Target, a DUF2188 domain-containing protein from unclassified Caudoviricetes: MSKYRLETARPSGWIVEYDGDDPVEYAKAVVGAAVDGRTTRATCVGSRGDEAPGPRRERISEILHQFGGIPSNDADHLAGIIDGAGL

Starting antibody Fv, with its heavy chain (HC) and light chain (LC) each numbered sequentially: VH: EVQLVESGGDLVKPGGSLKLSCAASGFTVGSSVMSWVRQTPDKRLEWVATIGAGKDYKYYPDTVKGRFTISRDNAKNTLYLQMSSLKSEDTAMYYCTRMSYSIKLSEDDGYYWGQGTSVTVSS VL: NIMMTQSPSSLAVSAGEKVTMNCKSSQSLSSSLGFLYTLAWYQQKPGQSPKLLIYWASNRYSGVPDRFTGSGSGTDFTLTISSVQTEDLAVYYCHQGFFLSPWTFGGGTKLEIK

All structures and binding effects below came from computation rather than measurement.

## Variant 1: LC S101->L

LC S101->L was predicted to greatly destabilize the complex with the target, and the starting design remained the running best. The serine, in CDR-L3, only grazed target F67. With leucine, the binder could not be placed reliably on the target. So slight a contact did not explain the loss, although the loop may have lacked room for a larger side chain.

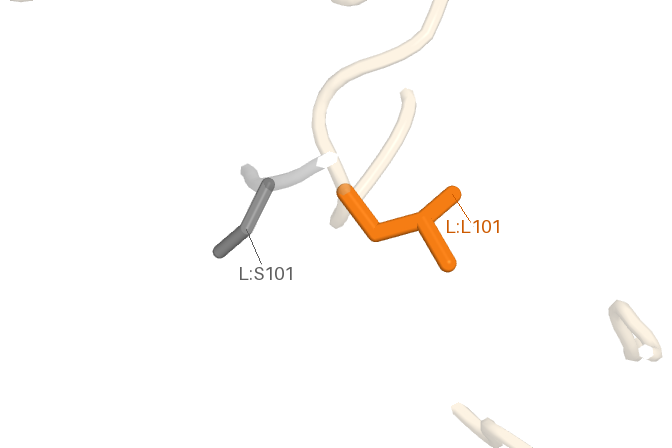
LC S101->L, with the old side chain in gray and the new in orange; target residues, blue in close-ups, were too distant to be drawn here. Here and below, any dashes link polar atoms that lie close in one sampled model; the text goes by what most predictions agree on, which may be fewer bonds.

## Variant 2: HC S100->Y

HC S100->Y sent predicted binding sharply down relative to the running best. This CDR-H3 serine had formed a hydrogen bond with target D36, whereas the tyrosine variant had no dependable binding geometry. Tyrosine also carries a hydroxyl, but at the end of a bulky ring that probably could not fit the same short polar contact.

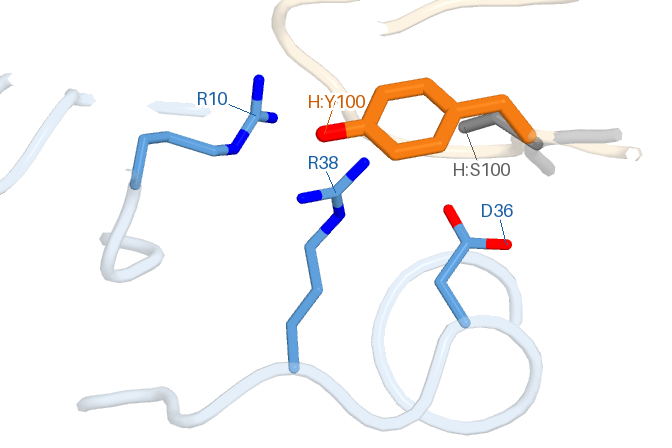
HC S100->Y, overlaid on the earlier design's pose, with target R10, D36 and R38.

## Variant 3: LC F35->I

For the LC F35->I variant, the interface was predicted to bind about as well as before, and the substitution was not kept. In CDR-L1, phenylalanine had rested against target V24, A27, K28 and L87. Isoleucine gave up V24, reached I82 and retained the rest, suggesting that this largely hydrophobic patch did not require an aromatic ring. LC S32 also gained a backbone hydrogen bond to target R56.

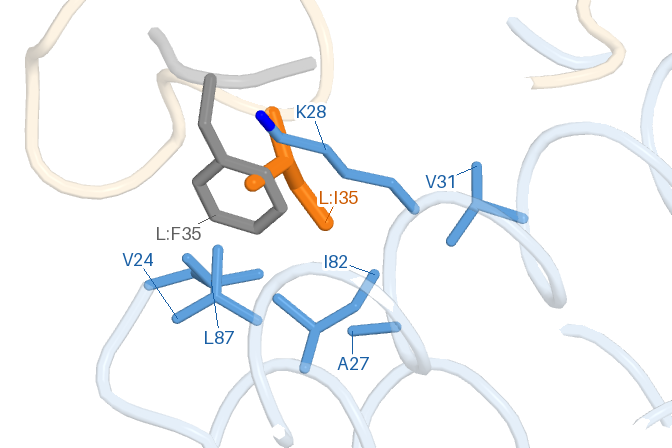
LC F35->I with target V24, A27, K28, V31, I82 and L87.

## Variant 4: HC K104->R

The HC K104->R variant was predicted to gain affinity and became the running best. Both residues at this CDR-H3 position hydrogen-bonded to the backbone of target V16. The position's own backbone bond to target R10 disappeared, as did the packing of LC F99 against target L64 and F67. Arginine's guanidinium group may be a better partner for an exposed backbone carbonyl, but the contacts alone did not explain the gain.

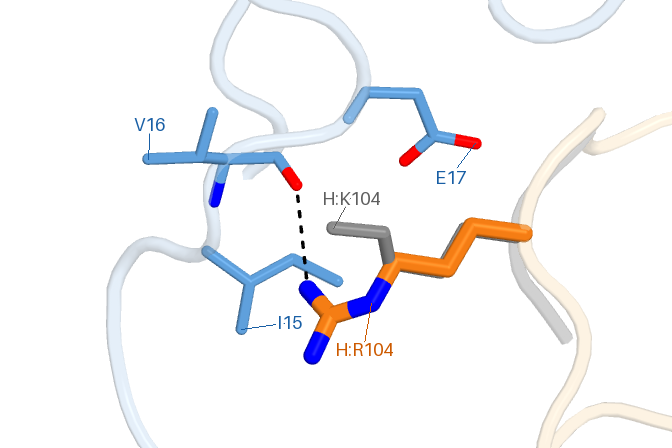
HC K104->R beside target I15, V16 and E17.

## Variant 5: LC L100->P

Modelling indicated that LC L100->P severely weakened the interface. The CDR-L3 leucine had lain against target V35 and G68 and shared a backbone-to-backbone hydrogen bond with target F67. No trustworthy pose emerged with proline. Because proline lacks an amide hydrogen and restricts the main chain, it plausibly disrupted that pairing as well as the packing.

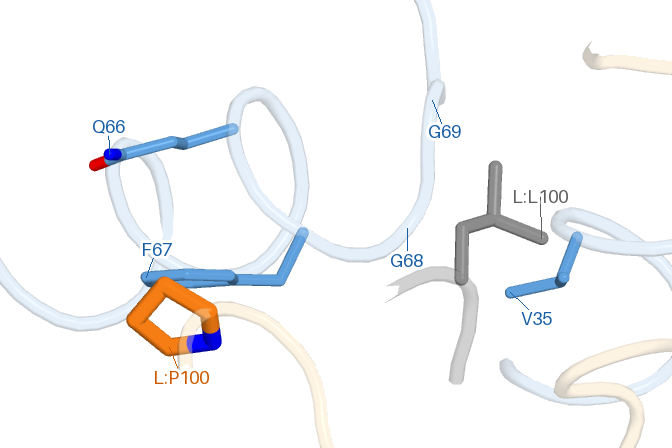
LC L100->P, overlaid on the earlier design's pose, with target V35, Q66, F67, G68 and G69.

## Variant 6: HC I103->P + LC Y37->R

The computed outcome of HC I103->P + LC Y37->R was a much less stable complex. In CDR-H3, isoleucine had contacted target Y18, K28 and A29, whereas proline reached only A29. Neither residue at LC 37, in CDR-L1, engaged the target consistently. HC S100 lost a hydrogen bond to target R38, while LC F35 and F99 picked up target I82 and L64, respectively. The lost isoleucine packing was a likely contributor, but the substitutions were not tested separately.

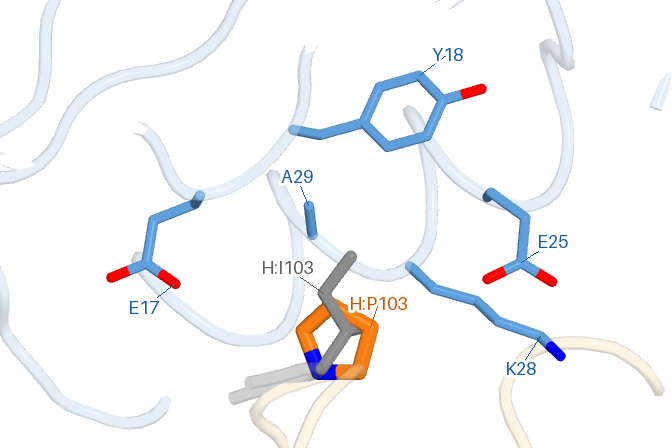
HC I103->P with target E17, Y18, E25, K28 and A29.

## Variant 7: LC L33->K

With LC L33->K on the binder, predicted binding fell far below that of the running best. This CDR-L1 leucine had sat against I60 and I63 on a target helix, and the lysine variant could not be positioned with confidence. Burying a charge against those hydrophobic side chains was probably too costly.

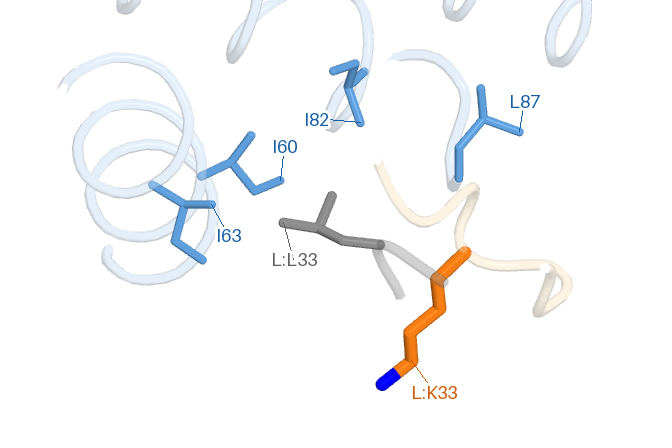
LC L33->K, overlaid on the earlier design's pose, with target I60, I63, I82 and L87.

## Variant 8: HC S100->R + LC F35->L

For HC S100->R + LC F35->L, the interface was expected to bind far worse. HC S100 had hydrogen-bonded to target D36 and R38, and LC F35 had covered target V24, A27, K28 and L87. The new pose was too uncertain to interpret, and neither substitution was isolated. Still, arginine would bring positive charge near target R38 and, like the earlier tyrosine, add bulk where a small residue seemed to fit.

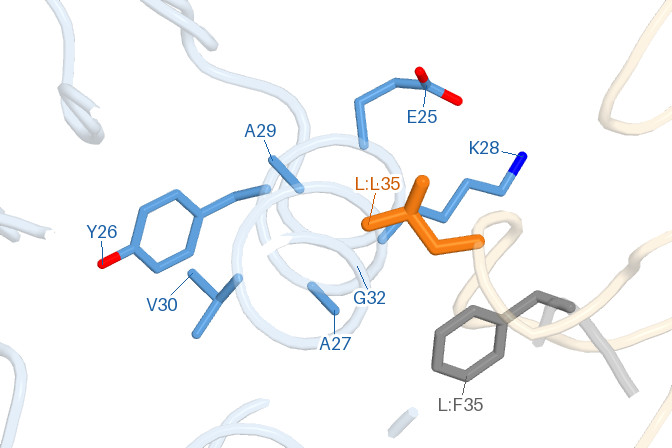
LC F35->L, overlaid on the earlier design's pose, with target E25 through V30 and G32.

## Variant 9: HC Y59->L

The HC Y59->L variant was predicted to lose a great deal of affinity. The CDR-H2 tyrosine had leaned on target Q66 and hydrogen-bonded to its backbone, while leucine made no lasting contact. HC Y57 also lost target H65 and G69, and HC S100 its bond to target R38, although LC F99 gained target L64 and I70. The site appeared to need tyrosine's reach, its hydroxyl or both.

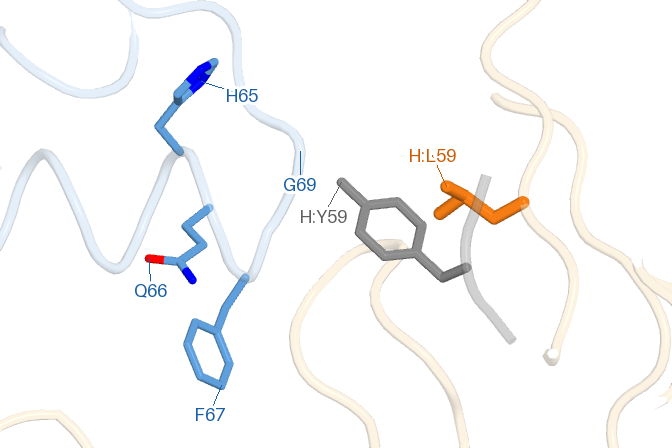
HC Y59->L with target H65, Q66, F67 and G69.

## Variant 10: LC L36->Y

In the model, LC L36->Y greatly weakened the interface. Leucine in CDR-L1 had packed against target K28 and V31, but tyrosine found no stable partner. The adjacent LC F35 lost target V24 and K28, and HC S100 lost its bond to target R38. The larger ring may have pushed the loop away from the target helix.

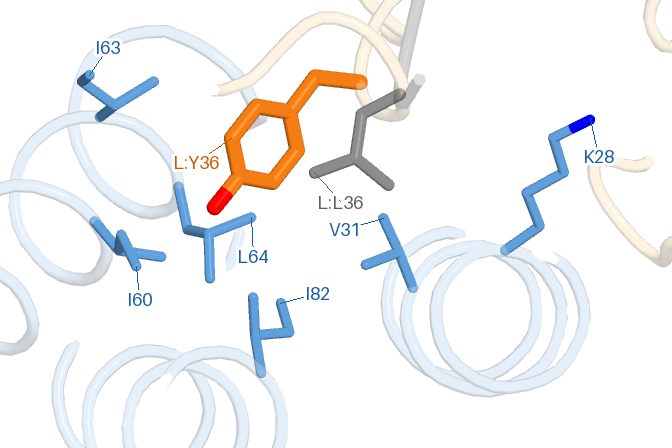
LC L36->Y with target K28, V31, I60, I63, L64 and I82.

## Variant 11: LC Y61->F

LC Y61->F was computed to stabilize the complex and joined HC K104->R in the running best. Neither tyrosine nor phenylalanine at this CDR-L2 position made persistent contact with the target, and elsewhere LC L100 lost its packing against target V35. The contacts did not account for the gain, so any benefit of removing the hydroxyl was presumably indirect.

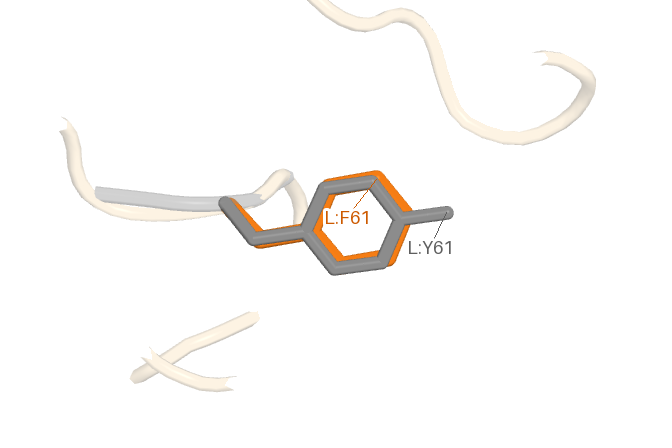
LC Y61->F, with no target residue near enough to be drawn.

## Variant 12: HC Y57->N + LC S101->Y

HC Y57->N + LC S101->Y lowered predicted binding relative to the running best, and the binder shifted on the target. In CDR-H2, tyrosine had contacted target G69, whereas asparagine met target G84 and bonded to its backbone. LC 101 brushed target A85 instead of F67.

HC K55 gained a salt bridge to target D83, and HC Y59 traded the backbone of target Q66 for that of G84 and A85. Meanwhile, HC A53 and Y101 lost target D36 and G32, respectively. The new polar contacts apparently did not make up for the original fit, and the shift could not be assigned to either substitution.

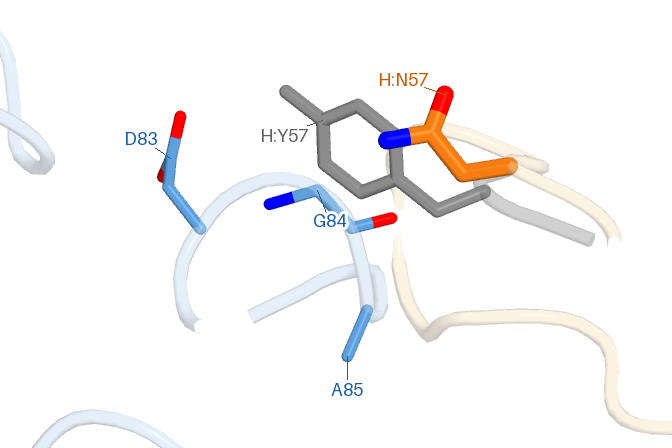
HC Y57->N, with the old binder overlaid on the new pose, beside target D83, G84 and A85.

## Variant 13: HC S106->T + LC F99->L

For HC S106->T + LC F99->L, the interface was predicted to bind better, and both substitutions were carried forward. In CDR-H3, threonine lightly touched target R10 and I15, where serine had made no regular contact. In CDR-L3, leucine kept target G68 but exchanged V31 and V35 for L64 and F67.

HC Y59 gained packing against target F67 and a bond to the G69 backbone, and HC S102 swapped a hydrogen bond to target E17 for one to D36. The smaller leucine may have seated the binder better on the helix bearing target L64, though its contribution could not be separated from threonine's.

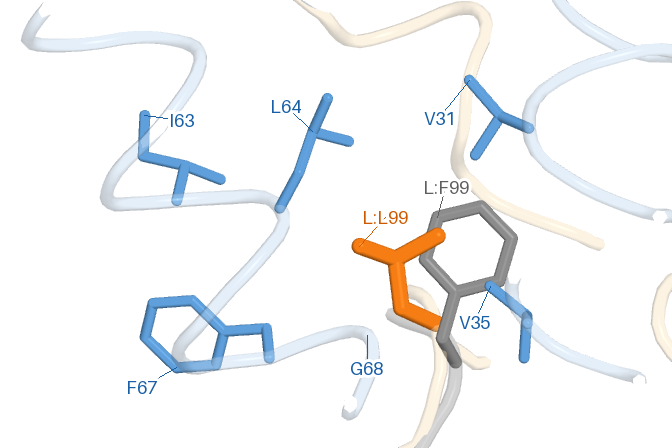
LC F99->L with target V31, V35, I63, L64, F67 and G68.

## Variant 14: HC K55->E + LC L36->F

The HC K55->E + LC L36->F variant was expected to lose affinity. Glutamate in CDR-H2 packed against target P71, which lysine had only skimmed. Phenylalanine kept the leucine's contact with target V31 and added I60, I63 and L64. Its neighbours rearranged, however: LC L33 lost target I63, LC F35 exchanged target V24 for V31, and LC L99 exchanged target L64 for I63. The ring may have competed for surface already covered, although an effect of the charge reversal could not be excluded.

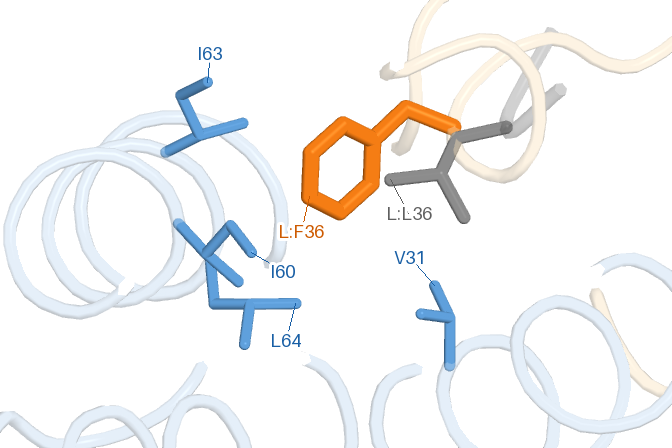
LC L36->F in variant 14, with target V31, I60, I63 and L64.

## Variant 15: HC K58->T + LC L36->F

According to the model, HC K58->T + LC L36->F weakened the interface. HC 58, in CDR-H2, held no consistent contact before or after. Phenylalanine again extended from target V31 to I60, I63 and L64, and LC F35 again traded target V24 for V31. HC S102 exchanged hydrogen bonds to target D36 and R38 for bonds to R10 and E17. Although phenylalanine was never tested alone, both pairings and the tyrosine variant suggested that LC 36 accommodated aromatic rings poorly.

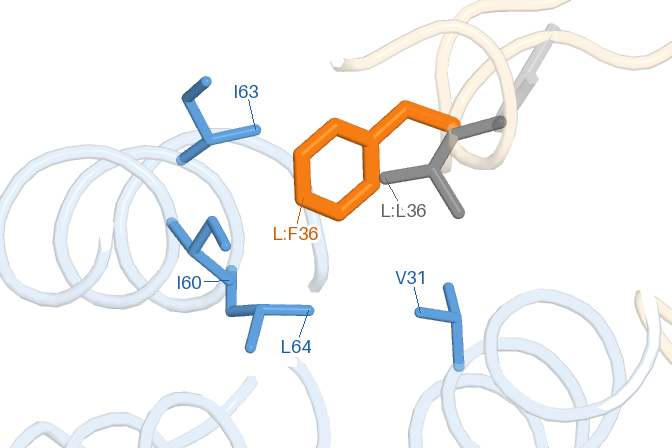
LC L36->F in variant 15, with target V31, I60, I63 and L64.

## Variant 16: HC L105->Y

The predicted outcome of HC L105->Y was a strongly destabilized complex. The CDR-H3 leucine had made only glancing contact with target R10, and the tyrosine variant yielded no reliable pose. That contact did not explain so large a loss, which may instead have reflected a change in loop shape.

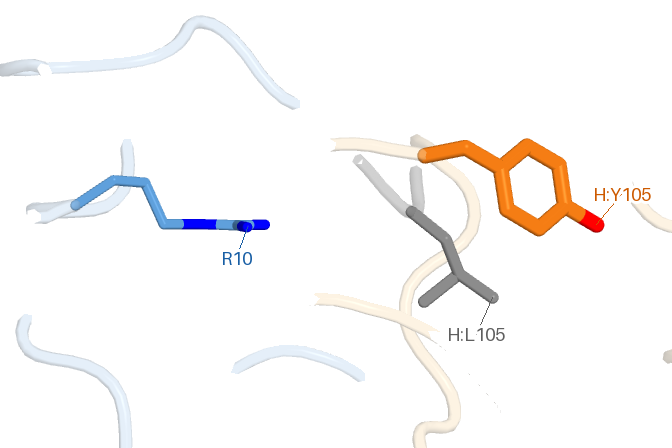
HC L105->Y beside target R10.

## Variant 17: HC R104->W

With HC R104->W, computed binding dropped far below that of the running best. In that design, the CDR-H3 arginine lay against target I15, bonded to the backbone of V16, and used its own backbone to bond to target R10 and E17. The tryptophan variant could not be placed dependably. A rigid, neutral indole probably could not replace the flexible, positively charged donor offered by arginine or lysine.

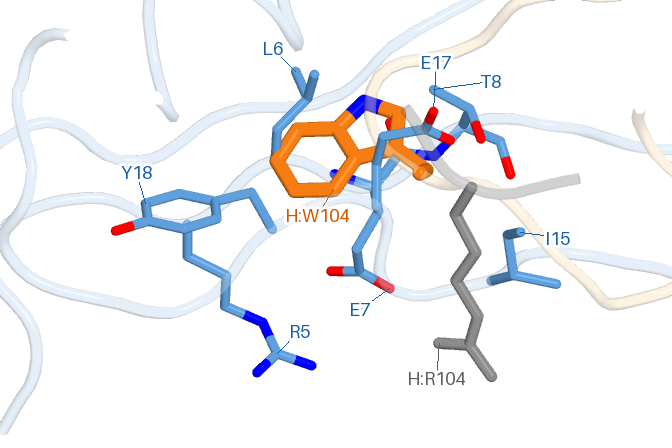
HC R104->W, overlaid on the earlier design's pose, with target R5 through T8, I15, E17 and Y18.

## The final design and what the predictions favored

The overall best was variant 13, which carried HC K104->R + HC S106->T + LC Y61->F + LC F99->L. It was predicted to bind far better than the starting design, with moderate confidence in the modelled interface.

Final sequence: VH: EVQLVESGGDLVKPGGSLKLSCAASGFTVGSSVMSWVRQTPDKRLEWVATIGAGKDYKYYPDTVKGRFTISRDNAKNTLYLQMSSLKSEDTAMYYCTRMSYSIRLTEDDGYYWGQGTSVTVSS VL: NIMMTQSPSSLAVSAGEKVTMNCKSSQSLSSSLGFLYTLAWYQQKPGQSPKLLIYWASNRFSGVPDRFTGSGSGTDFTLTISSVQTEDLAVYYCHQGFLLSPWTFGGGTKLEIK

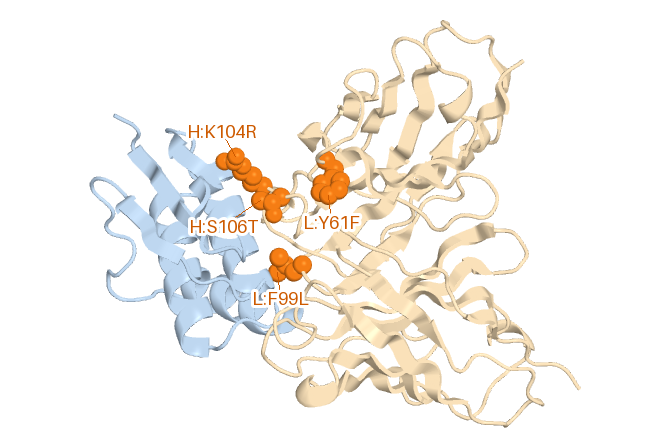
The final complex, with the target in pale blue, the binder in pale orange and side chains that differ from the start as orange spheres.

On the target's polar surface, the predictions favored a CDR-H3 rich in hydrogen bonds. The small HC S100 and S102 engaged target D36 and R38, and the acidic HC D109 formed salt bridges with target R10 and R38. Along the target strand from I15 to Y18, HC I103 supplied hydrophobic packing, and arginine was the best residue tried at HC 104. Tyrosines completed this side, with HC Y101 against target G32 and V35, and HC Y57 and Y59 along target H65 to G69.

On the target's helices, the predictions favored hydrophobic side chains of matched size: leucine at LC 33, 36 and 100, and phenylalanine or isoleucine at LC 35. Leucine at LC 99 was favored together with threonine at HC 106, and phenylalanine at LC 61 helped without evident contact.

The predictions disfavored bulky replacements at HC 100, HC 104, HC 105 and LC 101, aromatic rings at LC 36, lysine at LC 33 and leucine at HC 59. Variants with proline at LC 100 or HC 103 also fared poorly. Added contacts at one position did not improve predicted binding when they came with a shifted pose or a crowded CDR-L1.